A nanobody against flavin reductase

Our target is flavin reductase from Actinomycetes: MSVATGLVVIGSPNPRSFVHAMATHATAALEHYGVTCEVHDLYAEAFPPVAPADEAFTMGMDVEAAIAAGGDPIVRSHRRALAEAEHLVVAHPNWWGKPPAIVAGWLDRVLVPGVAYRLQTREGEPTSLLRLRTLLVLNTGDTPPEREAAEFGDPLDDMWRRCVGAYLGGATVRRVVASPVGGSTQAQRQSWLEAAAQAVTIP

Our starting nanobody, numbered sequentially along its chain, is: QLQLVESGGGLVQAGGSMRLSCAASGSFDVYYSGWHRQAPGKQRELVAAIFLDYTFYDDSVKGRFTISRDNTKNTVYLQMNSLKVEDTAVYYCARRYLSRRSKRYWGQGTQVTVSS

Backbone model:
Amino acid sequence: MSVATGLVVIGSPNPRSFVHAMATHATAALEHYGVTCEVHDLYAEAFPPVAPADEAFTMGMDVEAAIAAGGDPIVRSHRRALAEAEHLVVAHPNWWGKPPAIVAGWLDRVLVPGVAYRLQTREGEPTSLLRLRTLLVLNTGDTPPEREAAEFGDPLDDMWRRCVGAYLGGATVRRVVASPVGGSTQAQRQSWLEAAAQAVTIP
Amino acid sequence: QLQLVESGGGLVQAGGSMRLSCAASGSFDVYYSGWHRQAPGKQRELVAAIFLDYTFYDDSVKGRFTISRDNTKNTVYLQMNSLKVEDTAVYYCARRYLSRRSKRYWGQGTQVTVSS
Repeated sequence: MSVATGLVVIGSPNPRSFVHAMATHATAALEHYGVTCEVHDLYAEAFPPVAPADEAFTMGMDVEAAIAAGGDPIVRSHRRALAEAEHLVVAHPNWWGKPPAIVAGWLDRVLVPGVAYRLQTREGEPTSLLRLRTLLVLNTGDTPPEREAAEFGDPLDDMWRRCVGAYLGGATVRRVVASPVGGSTQAQRQSWLEAAAQAVTIP
Repeated sequence: QLQLVESGGGLVQAGGSMRLSCAASGSFDVYYSGWHRQAPGKQRELVAAIFLDYTFYDDSVKGRFTISRDNTKNTVYLQMNSLKVEDTAVYYCARRYLSRRSKRYWGQGTQVTVSS
């Protein structure tokens, strides 16, 4: 029997963070639905976020040959895991309206042409190479979501839903925000954990 | 090497209680600990998980089962109350660790049989 696969990526430096707690609940929900999860903590794994010059992929490069030639084995492992995944969960704090540098580096090095997408020859939309059916983004922060949107435009939401989401081949994108975490009550935290689990869907 | 040792299974009448234990060797930075079960003819399913003080329960066991841990003994427990015949399964302890090679480790399993 074919078993659906999930990839869970955690980008918070504190292994006891609420980011990890949200990721745990999403992982448990996926496993309840029979999804086999591969879990990666970027900080614990020392994921190398800085792309070398030979990963500055451009039009006309033989990207597939470059990908096949190797590179960092940690990066290759993540590329394989993403290529195999039907469900992706990415959990991280909202730092300056963006993910932490290590998560941004994960995007830079893992969501690359030849692995995640292929551009058409000119102005065409990218063709997804992924088997991904869902993306669930789990964020913590210090600003209530309504104020984040009103005061700062919520650029993290646009980044995940529009910039990343456009390259996922029609995968359903959901985002759960636990904010503000500082000063939150146990009931609020429980509600956010339940929301993270409930946001897991198997279309 | 990491070893998980389960204990506490056996035969119990419906409505009864049982506590499973899962001890691990060594000290570890654990992502989470969990209990899975596999009934005859069915796939292994997650029953409960714990990370720090945060817990997750399958709906079929909510209110009846409680997962807990004792960090001084490096042991995770599953307290099972109000047992039903449908809870009959092999129960497996699992732990995930956050390391360069994030892995899930399994115990050998312990049989729980609930008789009517």

Every structure and every verdict on binding here comes from computation, and none from measurement.

We begin with isoleucine in place of Tyr54, a residue in the binder's CDR2 loop that rests against the target's Phe18, Ala21 and Leu193. This variant shows greatly reduced predicted binding, and it cannot be placed on the target with confidence. Probably a short, branched side chain cannot cover the helical surface that the ring covers. The starting design remains our baseline, the best version so far.

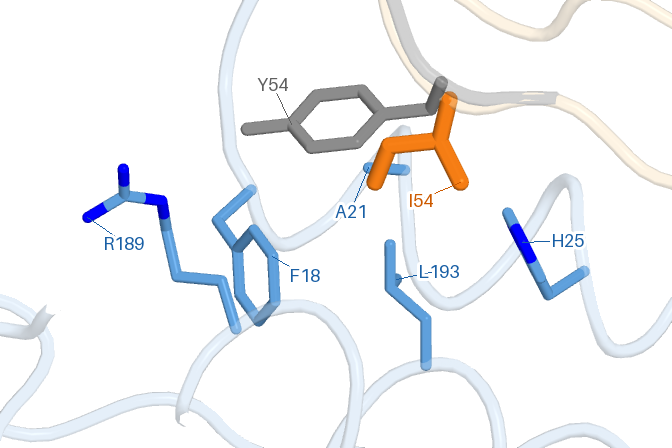
Isoleucine (orange) in place of Tyr54 (gray), laid onto the earlier pose, with target residues including Phe18, Ala21 and Leu193 in blue. Only one of the repeated predictions is pictured each time, with dashes for its possible hydrogen bonds; the text goes by what most predictions agree on, which may be fewer bonds.

Round two puts leucine in place of Tyr54, at that same patch. With leucine, predicted binding comes out far weaker than for the baseline. Again there is no reliable pose, which suggests that being hydrophobic is not enough here. We keep tyrosine.

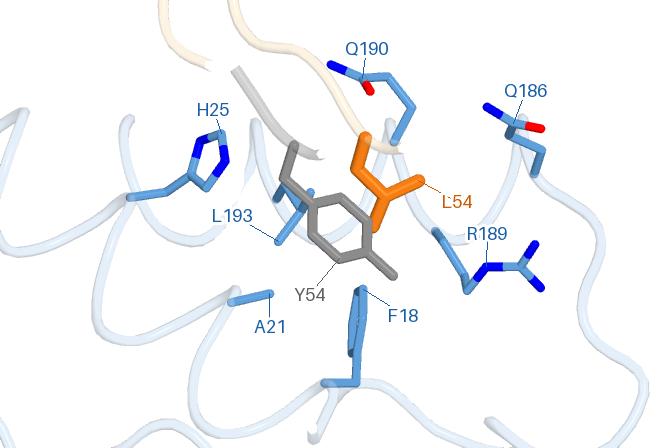
Leucine in place of Tyr54, near the target's Phe18, Ala21 and Leu193.

Now we move to CDR3, with threonine in place of Ser99, which only grazes the target's Ala44. One would expect this variant to bind far more tightly than the baseline. Threonine settles against Pro15 in a target loop, although the binder's Thr55 loses its backbone hydrogen bond to the target's His25. The extra methyl group plausibly gives the proline ring a nonpolar partner. This becomes the baseline.

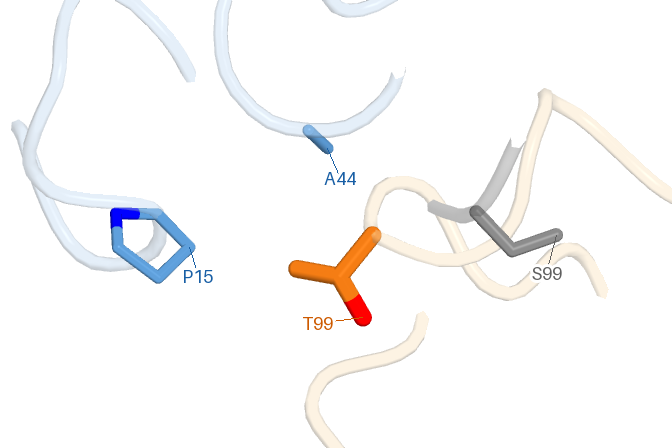
Threonine in place of Ser99, with the target's Pro15 and Ala44.

Round four tries phenylalanine in place of Tyr54, removing just the hydroxyl from the ring that meets the target's Phe18, Ala21 and Leu193. The predicted effect on affinity is severely detrimental, and no trustworthy pose emerges. Taken with isoleucine and leucine, this suggests that the hydroxyl matters, perhaps for hydrogen bonding. Tyrosine stays.

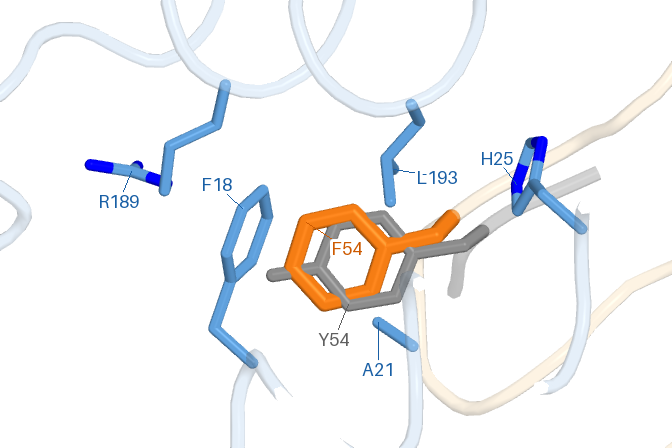
Phenylalanine in place of Tyr54, near the target's Phe18, Ala21, Arg189 and Leu193.

Next comes alanine in place of Thr99, our contact with the target's Pro15. The mutation appears detrimental to predicted binding. Alanine merely brushes the target's Ala44, as serine did, and the binder's Val30 and Arg101 lose their respective contacts with the target's Arg16 and Glu45. Both smaller side chains seem to lack the bulk to reach the proline, so we keep threonine.

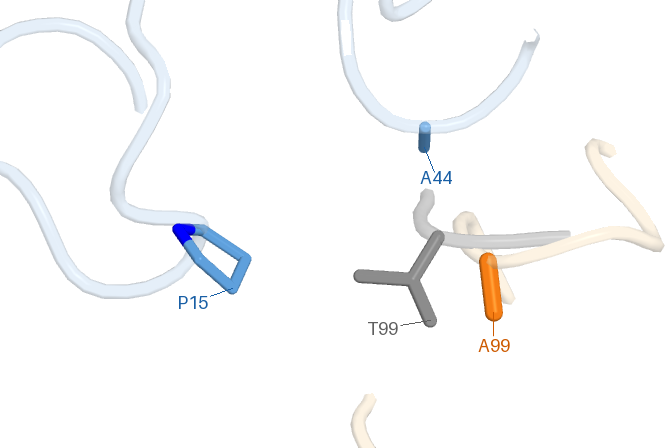
Alanine in place of Thr99, with the target's Pro15 and Ala44.

Round six puts aspartate in place of Tyr97, a CDR3 residue with no lasting target contact. If I had to sum up the prediction in a word, it'd be neutral. Aspartate finds no partner either. Elsewhere, the binder's Asp29, Leu46 and Thr55 gain backbone hydrogen bonds to the target's Arg16, His32 and His25, while its Arg101 leaves the target's Glu45. Position 97 probably tolerates the change because it does little at the interface. The baseline stands.

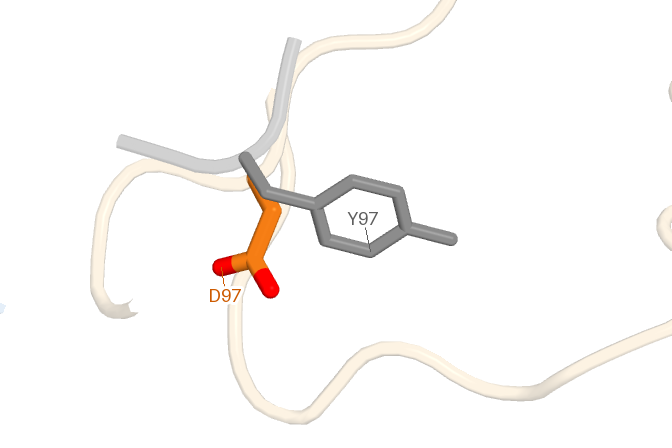
Aspartate in place of Tyr97, with no target residue near enough to draw.

Round seven combines threonine in place of Phe51 with isoleucine in place of Leu98. Phe51, in CDR2, lies on the target's helical His20, Ala21 and Thr24, while Leu98, in CDR3, skims several target residues, including His20 and Val39. The double variant shows sharply reduced predicted binding and has no dependable pose, so we set it aside. I suspect the loss of the broad ring, but the two mutations cannot be separated.

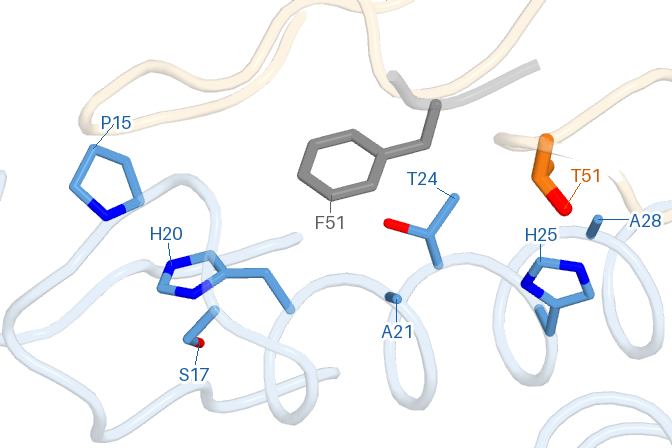
Threonine in place of Phe51, near the target's His20, Ala21 and Thr24.

Now consider aspartate in place of Ser102, a CDR3 residue that touches the target's Val39 and hydrogen bonds to its backbone. With aspartate, computed binding comes out much weaker than for the baseline. The new side chain sits against the target's Glu38 instead. The binder's Thr55 regains its backbone bond, and its Arg101 loses its contact. A likely explanation is that aspartate cannot donate a hydrogen bond as serine can, and brings negative charge to an acidic stretch. Serine stays.

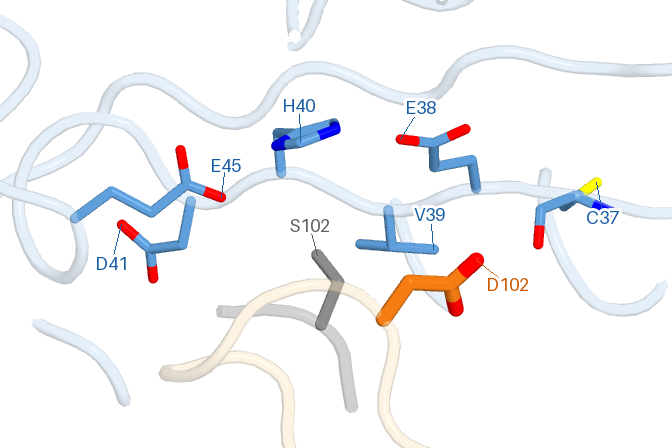
Aspartate in place of Ser102, near the target's Glu38, Val39, Asp41 and Glu45.

Round nine brings glutamate in place of Asp53, aspartate in place of Tyr97, and arginine in place of Lys103. None of the old residues holds steadily to the target. One would expect this variant to bind more tightly than the baseline, and we carry all three mutations forward. The new residues make no steady contact either. The binder's Leu46 and Thr55 gain backbone hydrogen bonds and its Arg101 loses its contact, but that also happens with Asp97 alone. So the contacts don't explain the gain, and no single mutation gets the credit.

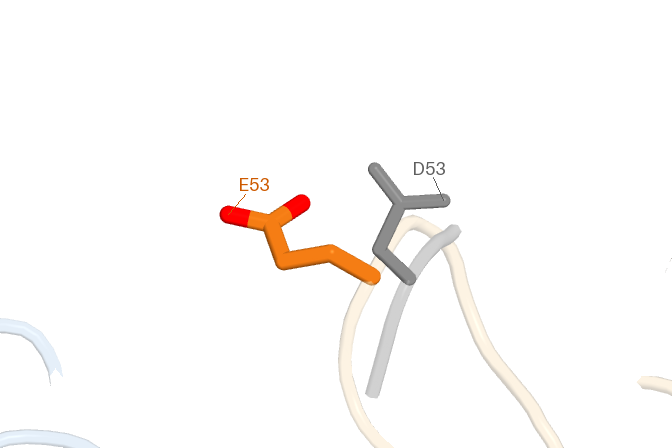
Glutamate in place of Asp53, with no target residue close enough to show.

Round ten tries lysine in place of Leu98, which lightly touches the target's His20, Thr24, Val39, Asp41 and Ala44. The modelled effect on affinity is strongly detrimental, and the binder's placement becomes uncertain. My inference is that this position is partly enclosed by the target, where a charge would be costly to take out of water. We keep leucine.

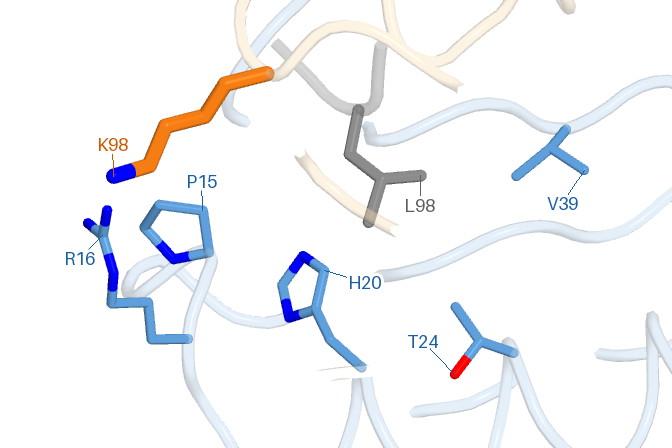
Lysine in place of Leu98, laid onto the earlier pose near the target's His20, Thr24 and Val39.

Over in CDR1, we put glutamate in place of Tyr31, which has no stable partner on the target. This appears beneficial to predicted binding, and it joins the baseline. The glutamate has no stable partner either. The binder's Arg101 now leans on the target's Glu45 and Ile74, while its Tyr32 loses packing against the target's Ala28. The benefit may be indirect, through loop shape or overall charge, but the contacts don't settle it.

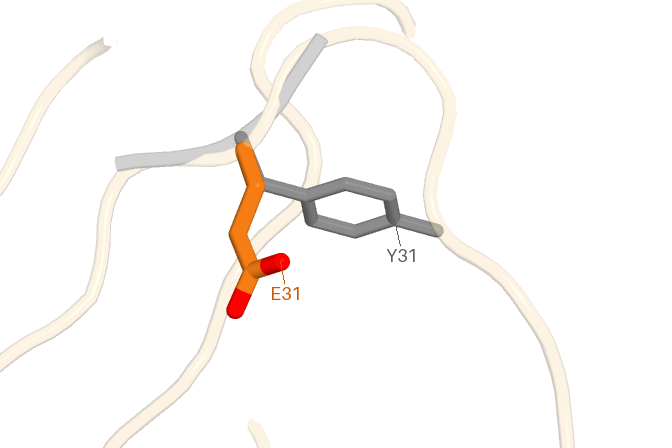
Glutamate in place of the binder's Tyr31, with no target residue within drawing range.

Round twelve has glutamine in place of Phe51, the ring lying over the target's His20, Ala21 and Thr24. In a word, the prediction is worse, and by a wide margin. No convincing pose is found. Here position 51 changes alone, and the result suggests that a flexible, polar side chain cannot stand in for a flat, hydrophobic one on this helix. Phenylalanine stays.

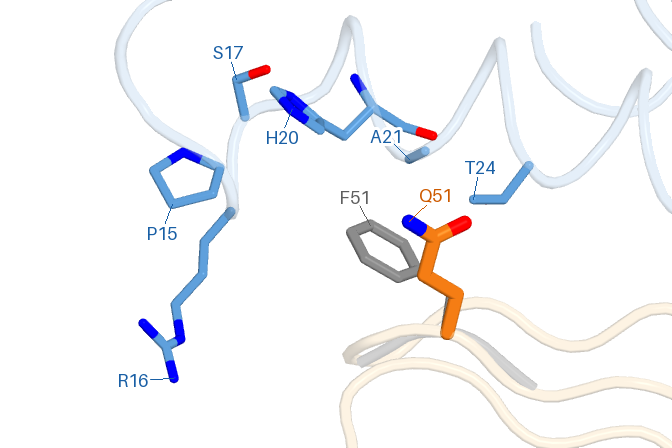
Glutamine in place of Phe51, laid onto the earlier pose near the target's His20, Ala21 and Thr24.

Next we take leucine in place of Tyr32, isoleucine in place of Phe51, and histidine in place of Phe56. Tyr32 rests on the target's Thr24 and Thr27, and hydrogen bonds to the target's Glu31 and Ala28 backbone. Phe51 covers the patch we just discussed, and Phe56 meets the target's His25, Ala28, Ala29, His32 and Ala197. This variant shows far poorer predicted binding, with no reliable placement, and the baseline holds. Shrinking three aromatic side chains along one helix probably spoils the fit, though I can't apportion the blame.

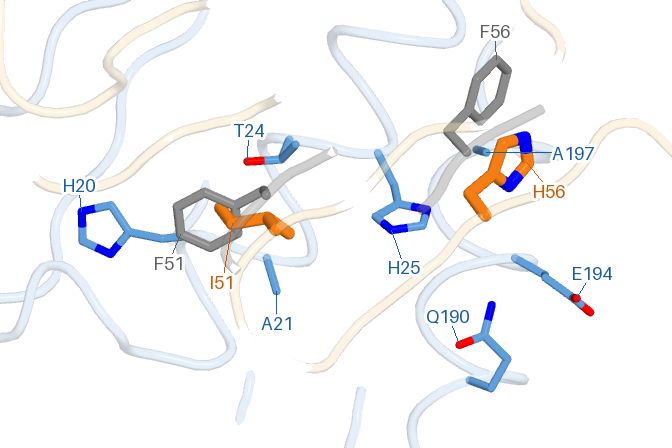
Histidine in place of Phe56 and isoleucine in place of Phe51, near the target's His20, Ala21, Thr24, His25 and Ala197.

Round fourteen pairs isoleucine in place of Arg96 with asparagine in place of Arg101, both in CDR3. Arg96 lies against the target's Val39 and hydrogen bonds to the backbone of its Cys37, while Arg101 contacts the target's Glu45 and Ile74. With this pair, predicted binding comes out stronger than for the baseline, so both are kept.

Isoleucine retains the contact with Val39, and asparagine only skirts the target's Ala44 and Glu45. The binder's Leu98 now presses on the target's His20, and its Ser102 meets the target's His40 and bonds to the Asp41 backbone. In exchange, the binder's Asp29 loses its backbone bond to the target's Arg16, and the binder's Glu45 and Thr99 come off the target's His32 and Pro15. Perhaps shedding two long, charged side chains lets the loop sit closer to the target's strand, but the credit belongs to the pair.

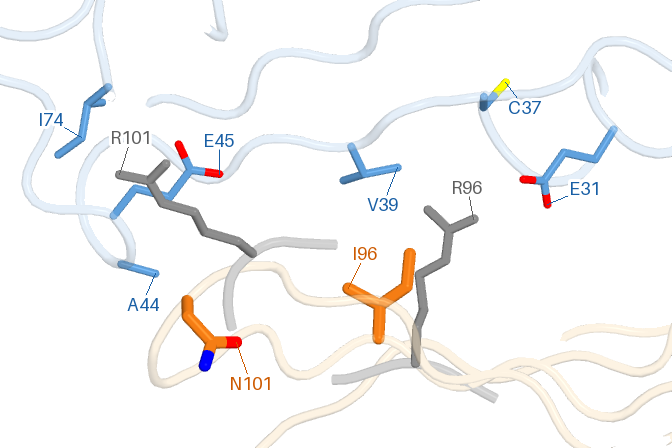
Isoleucine in place of Arg96 and asparagine in place of Arg101, near the target's Cys37, Val39, Glu45 and Ile74.

Round fifteen puts serine in place of Asp58 and tryptophan in place of Arg100. Asp58, in CDR2, touches and hydrogen bonds to the target's His32, while Arg100, in CDR3, just grazes the target's Ala44 and Glu45. One would expect this variant to bind about as tightly as the baseline. Serine still touches His32, without the hydrogen bond, and tryptophan only brushes Ala44. Either both changes matter little or they offset each other, and neither is carried forward.

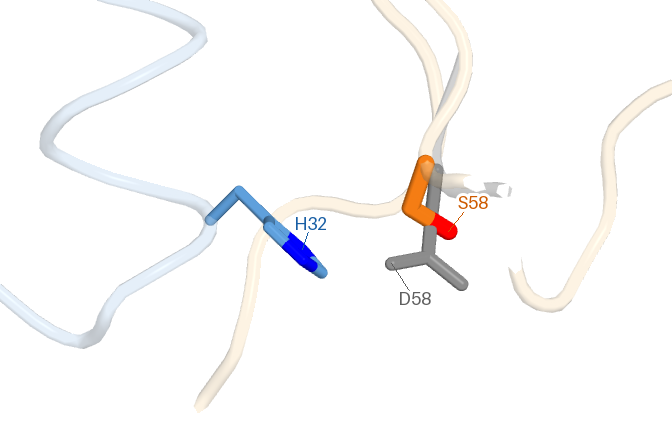
Serine in place of Asp58, beside the target's His32.

The best design of the series is therefore the one from round fourteen, predicted to bind far better than the start, with a confidently modelled interface. It carries Glu31, Glu53, Ile96, Asp97, Thr99, Asn101 and Arg103, and its sequence is: QLQLVESGGGLVQAGGSMRLSCAASGSFDVEYSGWHRQAPGKQRELVAAIFLEYTFYDDSVKGRFTISRDNTKNTVYLQMNSLKVEDTAVYYCARIDLTRNSRRYWGQGTQVTVSS

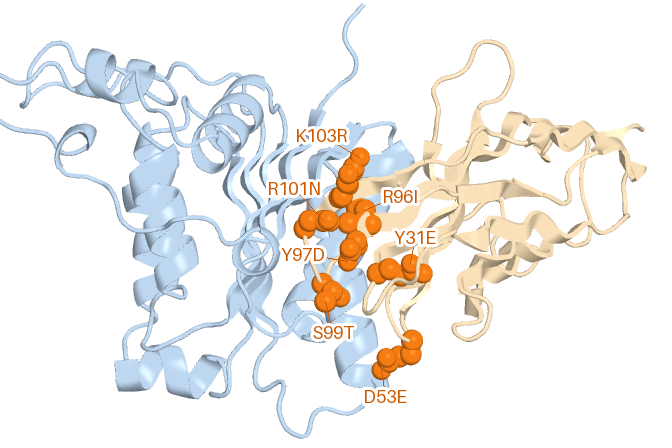
The whole final complex, with the target pale blue, the binder pale orange, and side chains that differ from the start as orange spheres.

So what does this target want? The predictions favor aromatic side chains against its helices, supplied by the binder's Tyr32, Phe51, Tyr54 and Phe56. The evidence is clearest for Phe51 and for Tyr54, which in the final model hydrogen bonds to the target's Arg189, consistent with a need for its hydroxyl. Around these rings, the binder's Asp29 and Arg104 form salt bridges with the target's Arg16 and Glu31.

In CDR3, the predictions favor leucine at 98, serine as a small hydrogen bonding residue at 102, and isoleucine at 96 together with asparagine at 101. They prefer threonine to serine or alanine at 99, although its proline contact does not persist in the final design. They argue against replacing Tyr54, even with phenylalanine, against a polar side chain at 51, and against putting a positive charge at 98 or a negative one at 102.